# Substitutions in a minibinder against a CENP-V/GFA domain-containing protein

The target is a CENP-V/GFA domain-containing protein, represented by this sequence: MSEIHAGGCHCGRLRYQFDAPLKDIAHCHCSICWRTSGATVVTWISVPLASFKWLTGSPAAYDSAATCVRYFCGNCGAHMALFTRNSPNEMDVTIATLDQPELAVPSRHIWIENRLPWLHLDEDLPGDEGEP

The starting minibinder has this sequence: GPLILTEDEEFYFYYILGFRKMDAFRKQPGLTGAEAMQKFLSDPANRAEFEAKLAEPRAAGKFPPEVQEAMRNPRRRHQ

Modelled complex:
Amino acid sequence: MSEIHAGGCHCGRLRYQFDAPLKDIAHCHCSICWRTSGATVVTWISVPLASFKWLTGSPAAYDSAATCVRYFCGNCGAHMALFTRNSPNEMDVTIATLDQPELAVPSRHIWIENRLPWLHLDEDLPGDEGEP
Amino acid sequence: GPLILTEDEEFYFYYILGFRKMDAFRKQPGLTGAEAMQKFLSDPANRAEFEAKLAEPRAAGKFPPEVQEAMRNPRRRHQ
Repeated sequence: MSEIHAGGCHCGRLRYQFDAPLKDIAHCHCSICWRTSGATVVTWISVPLASFKWLTGSPAAYDSAATCVRYFCGNCGAHMALFTRNSPNEMDVTIATLDQPELAVPSRHIWIENRLPWLHLDEDLPGDEGEP
Repeated sequence: GPLILTEDEEFYFYYILGFRKMDAFRKQPGLTGAEAMQKFLSDPANRAEFEAKLAEPRAAGKFPPEVQEAMRNPRRRHQ
């Protein structure tokens, strides 16, 4: 069954679309997410790369690791997506940039060992050290 | 015609070859990831390079150990 979802950056120059249910959503506490976004947590949905496309614009890219590239809007700075060789059939997309982020309900934490000690967020969800 | 790959062979493609080299296609608006991969491989040099790298895993019936481990345990996506 088809589930089309779309999103974009603040300035409107960069928009994307994918076809996937709104599942596989995780709060990431890793330090690279902190320093590339300026946020204390970034929440991602993992979607099939095969259905993911940029609708408008072309993203700026940052090679955050030998295995990972992160995509963002070069005009307004919105952090949008990442692609990793370690899960090459997927694209991770920031839920905050979805048109309807309220529909994307997280189910877990990753990199929980890096969680800031004063952060109280979705404490009932299971947490993985690193990313399983 | 288009190069037909198994899911594991697509994983292998991205793990060993296509990550950095096809980034421009992955950023191209209007193409899904599937279309971007096929467009990248439509270049005969790109296709020939990947077919050459795929020959040994196909003959052996298995991918290198580090690739097999990544297939079973896709960790550290955000590192």

All structures and outcomes described here come from computational prediction and assessment of the interface, and none is measured.

1. The double mutant L3M/Y14R is a much poorer predicted binder than the starting design, which remains the parent sequence. Binder L3 makes no steady target contact, whereas Y14, in helix 1, lies against target L49 and P88. A charged arginine probably suits this nonpolar patch less well than an aromatic ring, but the mutant cannot be placed reliably and the two substitutions are not separated.

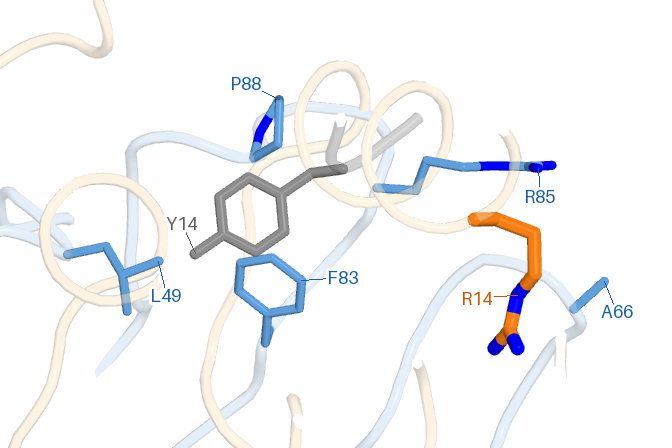
Y14R laid onto the parent pose near target L49, F83 and P88, with the old side chain gray, the new one orange and target residues blue. Only one of the repeated predictions is pictured each time, with dashes for its possible hydrogen bonds; only those that persist from model to model count as bonds in the text.

2. With E10L, G33W and A34L, the modelled interaction gets much weaker. In the parent sequence, E10 has no stable contact, while in helix 2 G33 forms backbone hydrogen bonds with target L49 and F52, and A34 rests on target A50. Bulky side chains may prevent this close approach of the backbones, although the mutant gives no dependable pose to confirm it.

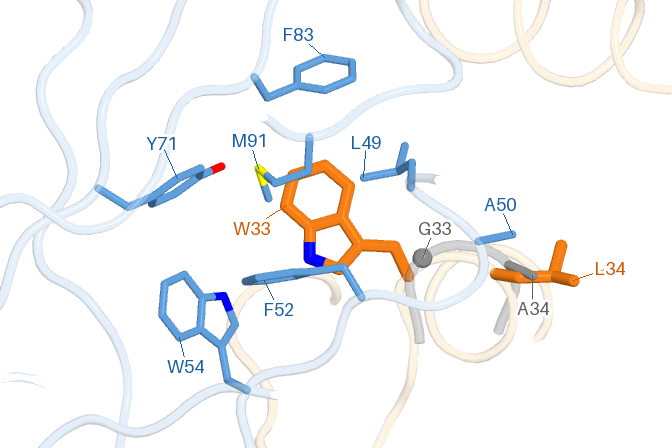
G33W and A34L near target L49, A50 and F52.

3. Combining Y14H, G33E and H78K gives a poorer predicted binder. Besides altering the packing at position 14 and the glycine at 33, it replaces a tail histidine that sits against target C28, C33, W44, L82 and I110 and hydrogen-bonds to target D92. Lysine may fit these largely nonpolar surroundings badly, but the new pose is uncertain and any of the substitutions could be responsible.

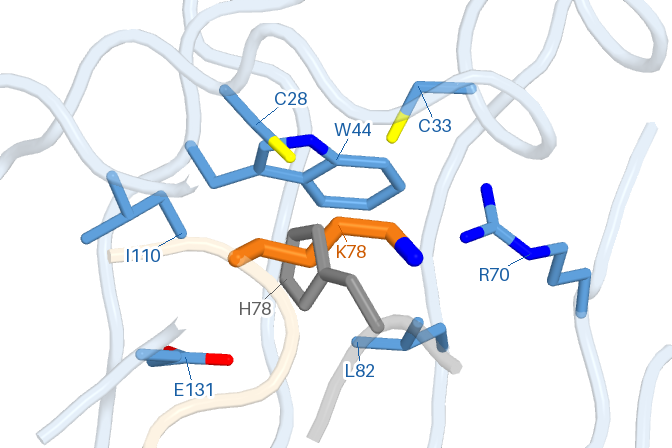
H78K laid onto the parent pose among target C28, C33, W44, L82 and I110.

4. K21F and P29V together make the modelled interaction much stronger, and this mutant becomes the parent sequence. In the loop after helix 1, V29 lies against target L55 and G57, where proline met W54 and G57. F21 only grazes target L49, where lysine had no steady contact. Elsewhere, binder M22 gains packing with target L49 and Y71, and binder Y14 with target N89, while binder R20 loses its salt bridge to target D63. Helix 1 may be settling more closely onto the nonpolar surface, though neither substitution can be credited alone.

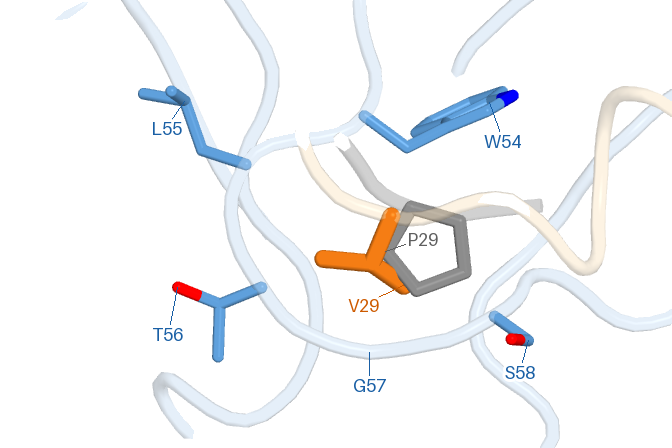
P29V beside target W54, L55, T56 and G57.

5. The R76E/H78E mutant is a far poorer predicted binder. Binder R76 forms salt bridges with target D24, E90, D92 and E131 in the parent sequence, and H78 hydrogen-bonds to target D92. The mutant has no reliable pose, but repulsion between the new glutamates and this acidic region is a plausible cause.

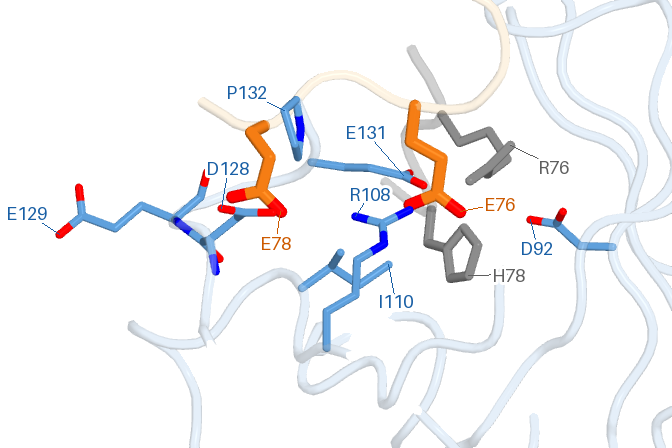
R76E and H78E laid onto the parent pose near target D92, R108 and E131.

6. The modelled interaction weakens with Y15E, R26V and Q79A. Binder E15 exchanges tyrosine's packing against target R85 and P88 for a salt bridge to R85. V26 still touches target P59 and Y71 but loses arginine's hydrogen bond to the P59 backbone. At the terminus, A79 gives up target C30, S31, I32 and W111 for a backbone hydrogen bond to E131, and binder R76 loses salt bridges too. The new polar contacts apparently do not make up for these losses.

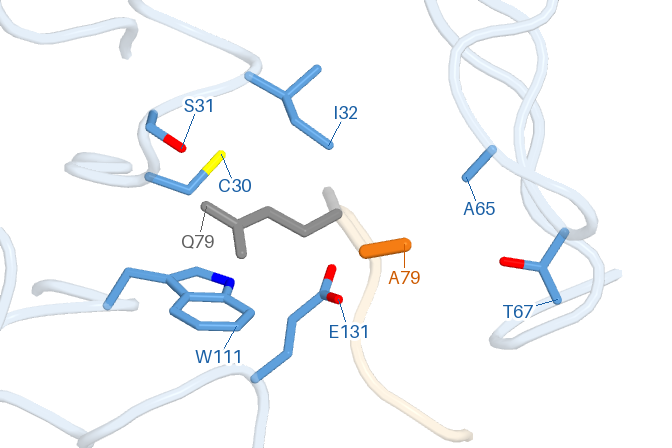
Q79A with target C30, S31, I32, W111 and E131.

7. F11S with F19A leaves predicted binding about the same, and the parent sequence is retained. Binder S11 only brushes target P88 and N89, against which phenylalanine packed, and A19 loses the contacts with target A66 through V69 and F83. Both helix 1 rings therefore seem dispensable, which their contacts alone would not suggest.

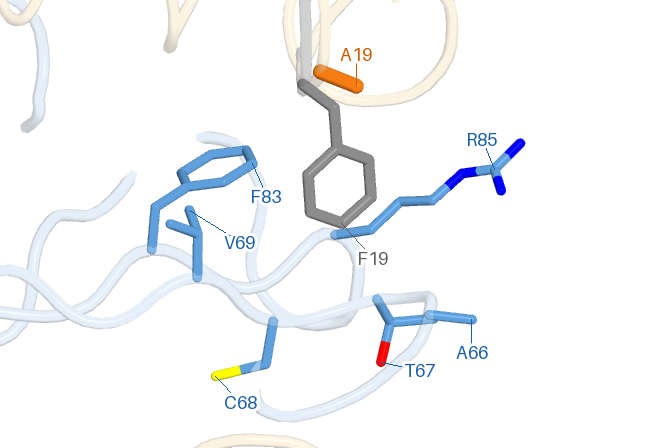
F19A near target A66, T67, C68, V69 and F83.

8. G33M paired with H78I yields a poorer predicted binder. Binder M33 touches target L49 and A50 but lacks glycine's backbone hydrogen bonds to those residues and F52. I78 holds no steady contact, abandoning the histidine's site around target C28, W44 and D92. Either loss could explain the result, and nonpolar bulk does not appear to compensate.

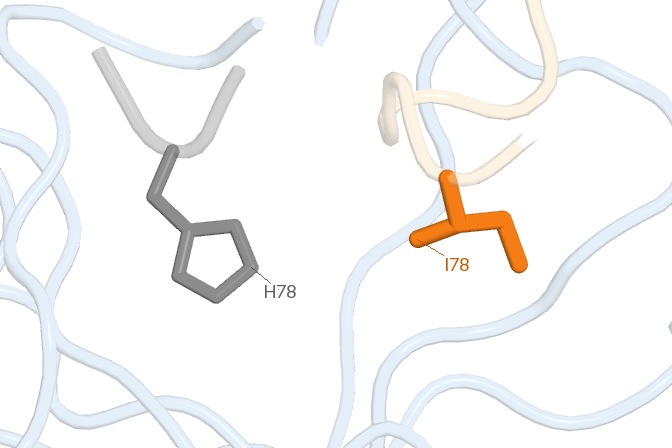
H78I with the parent binder laid onto the new pose and no target residue close enough to draw.

9. Predicted binding is essentially unchanged by Y15F and R76N, which are not carried forward. Binder F15 preserves the packing against target R85 and P88, suggesting that the tyrosine hydroxyl is unnecessary. N76 loses the arginine's salt bridges and makes a backbone hydrogen bond to target N86. New contacts from binder P74 to target S87, and from binder R77 to target S46 and T84, may offset this loss.

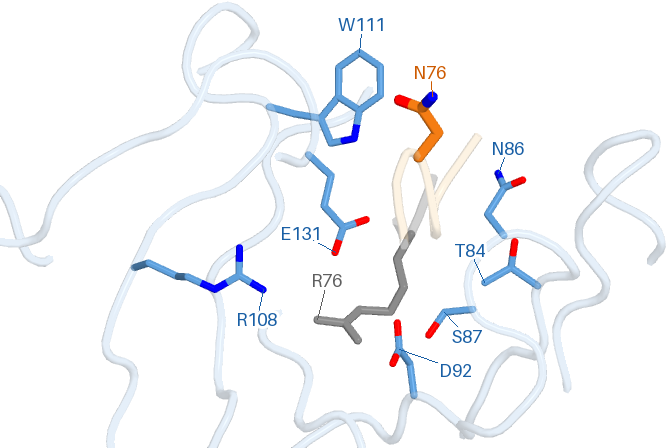
R76N near target N86, S87, D92 and E131.

10. R26E and P74K make the modelled interaction much weaker. In the parent sequence, R26 lies along target P59 and Y71 and hydrogen-bonds to the P59 backbone, while P74 only skims target N86 and S87. A glutamate side chain could not donate that hydrogen bond, and losing proline may loosen the tail. Without a trustworthy mutant pose, both explanations are tentative.

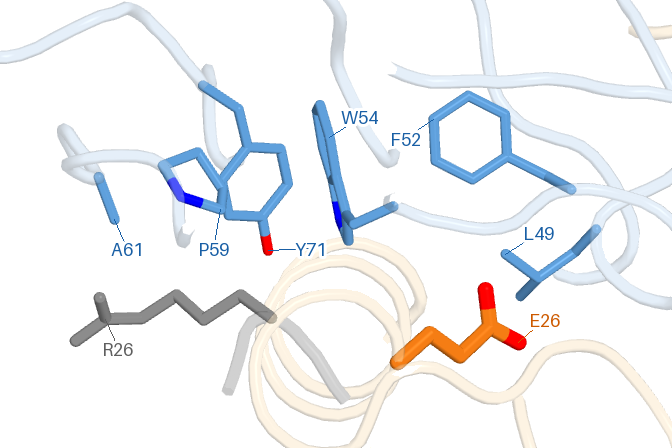
R26E laid onto the parent pose near target W54, P59, A61 and Y71.

11. The Y15A/M22E mutant is a much poorer predicted binder. Binder A15 retains contact with target P88 but loses R85. M22 occupies a hydrophobic patch formed by target L49, Y71, F83 and M91, whereas E22 hydrogen-bonds to Y71 and keeps only the packing with F83. Placing a charge in this patch is probably costly, and removing the ring at position 15 may add to the penalty.

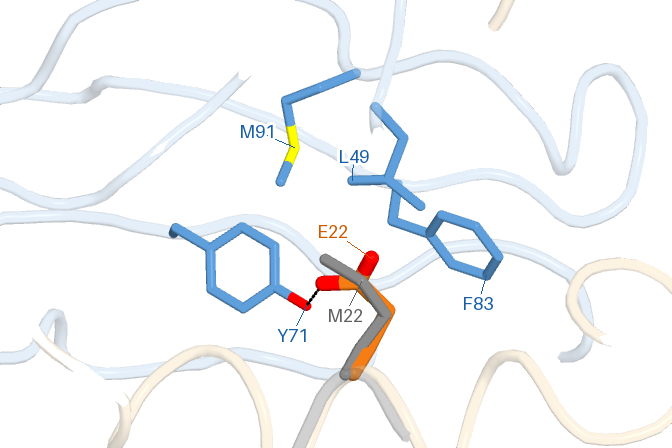
M22E among target L49, Y71, F83 and M91.

12. D8N, F19I and A70V produce a better predicted binder, which becomes the parent sequence. Binder position 8 has no steady contact before or after. I19 keeps target T67 and F83 from the phenylalanine's broader footprint, and V70, in helix 4, gains packing against target N86. Either nonpolar substitution may supply the benefit. Binder R76 meanwhile loses its salt bridges to target E90 and D92, again suggesting that these are not essential.

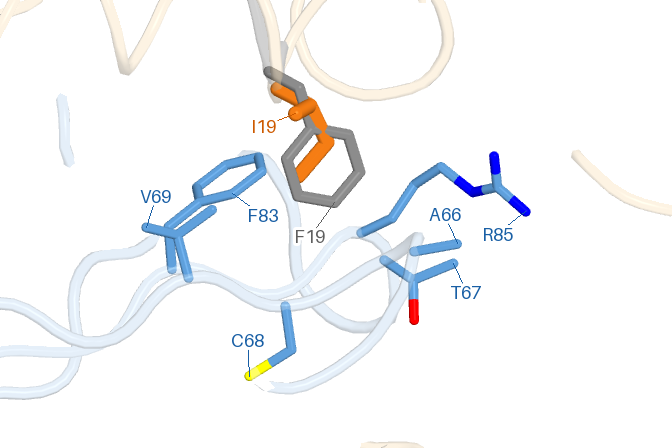
F19I near target T67, V69, F83 and R85.

13. With F25H, F50M and F63Y, the modelled interaction stays about as strong, and the parent sequence stands. In helix 1, H25 keeps the phenylalanine's contact with target F52 and trades packing against L49 for a hydrogen bond to the F52 backbone, perhaps an even exchange. Binder positions 50 and 63 make no lasting target contact in either form.

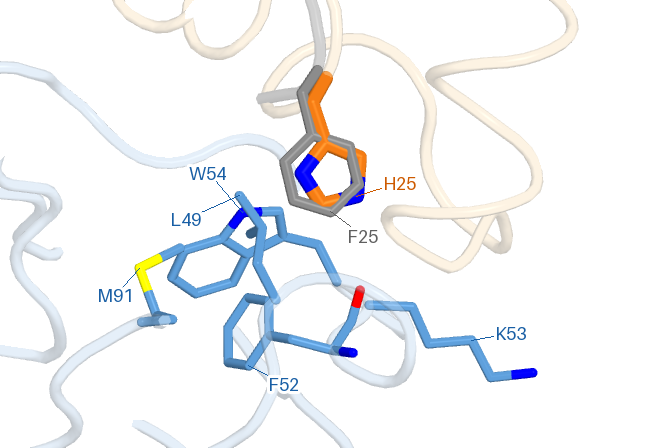
F25H beside target L49, F52 and W54.

14. F25H and F63Y, without F50M, give a predicted binder comparable to the parent sequence and are not adopted. Binder H25 again hydrogen-bonds to the backbone of target F52. Comparison with the previous mutant suggests that F50M contributes little.

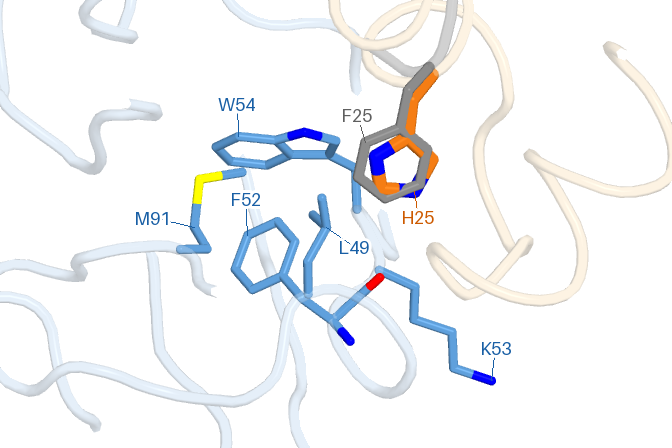
F25H with target L49, F52 and K53.

15. Pairing F25H with F50M likewise leaves predicted binding level and the parent sequence in place. Binder H25 makes the same contacts with target F52, and omitting F63Y has no evident effect, consistent with that position's lack of target contact.

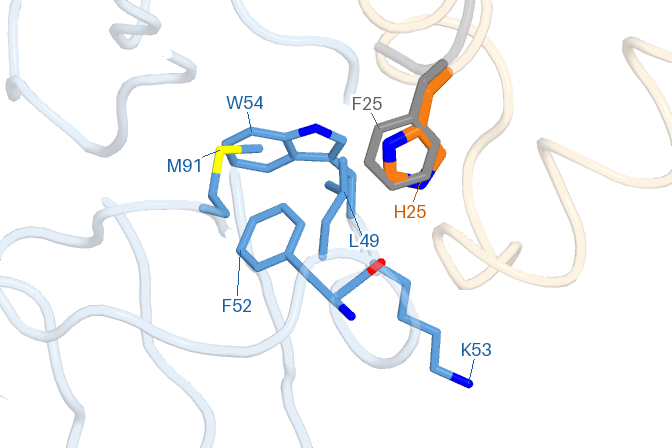
F25H near target L49, F52 and M91.

16. Introducing Y15D and R75N weakens the modelled interaction. Like glutamate earlier, binder D15 forms a salt bridge to target R85 but loses the ring's packing against R85 and P88. Binder R75, which forms salt bridges with target D24 and E90 in this parent sequence, gives way to an asparagine that scarcely reaches them. Either loss may account for the outcome.

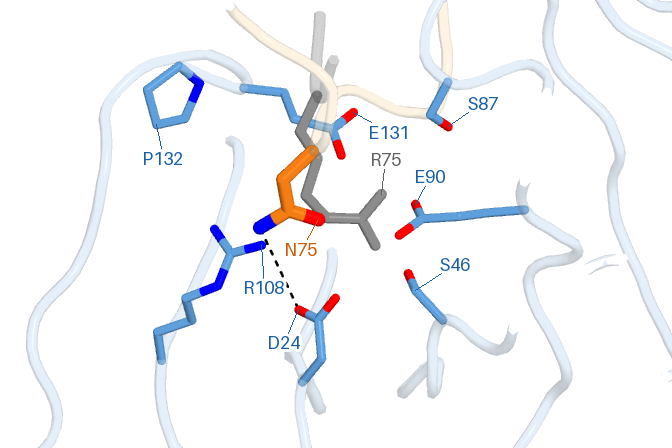
R75N near target D24, E90, E131 and P132.

17. The F25H/K39L/P57A mutant is neither a better nor a poorer predicted binder and is not retained. Binder H25 touches target F52, this time without the hydrogen bond, so that bond seems unnecessary for tolerating histidine. Binder positions 39 and 57, in helices 2 and 3, have no stable target contact before or after.

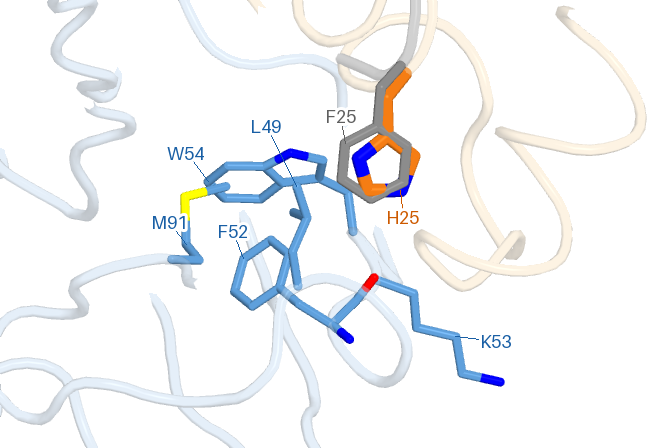
F25H alongside target L49, F52, K53 and W54.

18. L3M and P57A make no appreciable difference to predicted binding, and the parent sequence is kept. Neither binder position engages the target steadily. The tolerance of L3M here points to Y14R as the likelier cause of the first mutant's decline, although the surrounding sequence differs.

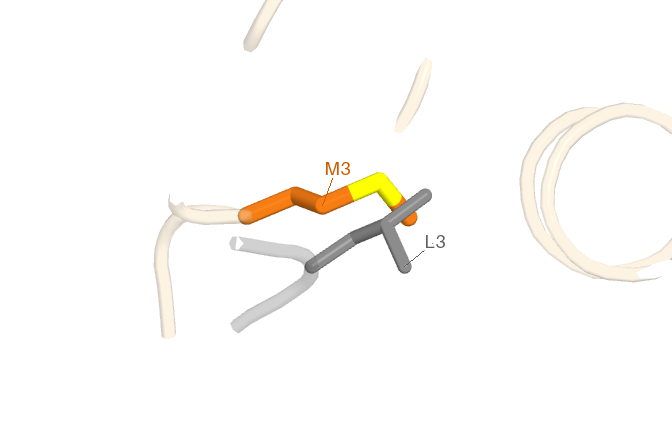
L3M, with no target residue close enough to draw.

The best design overall is mutant 12, which carries D8N, F19I, K21F, P29V and A70V. It is a much better predicted binder than the starting design, and its interface is modelled with confidence.

Its sequence is: GPLILTENEEFYFYYILGIRFMDAFRKQVGLTGAEAMQKFLSDPANRAEFEAKLAEPRAAGKFPPEVQEVMRNPRRRHQ

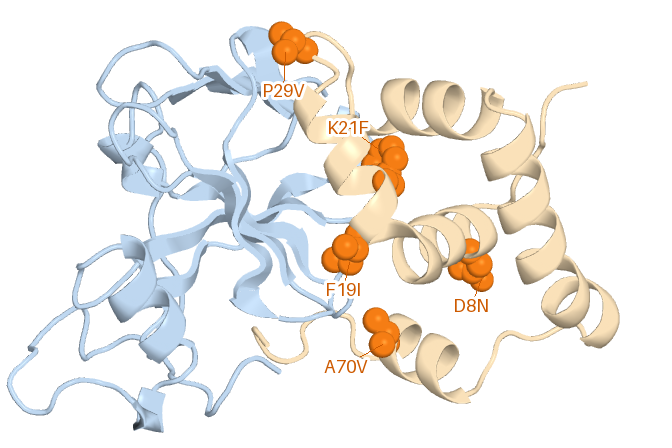
The final complex, with the target pale blue, the binder pale orange and side chains that differ from the start shown as orange spheres.

Against this target, the predictions favor a largely nonpolar face on helix 1. Binder Y14 and an aromatic ring at position 15 cover the region around target R85 and P88, M22 sits among target L49, Y71, F83 and M91, and R26 supplies both packing and a hydrogen bond at target P59. Glycine at binder position 33, followed by alanine, allows backbone pairing with target L49, A50 and F52. The binder also benefits from F21 with V29, and from I19 and V70 with N8, although these are supported only as groups. Its positions 11, 19 and 25 tolerate replacement of phenylalanine.

In the binder's tail, the predictions favor H78 near target C28 and L82 and an arginine within reach of target D24 and E90, though R76 itself is replaceable. With the caution that every mutant combines substitutions, they argue against acidic residues at binder positions 15, 22, 26, 76 and 78, against losing Y14 or the ring at 15, and against bulky side chains at position 33, where the two backbones meet.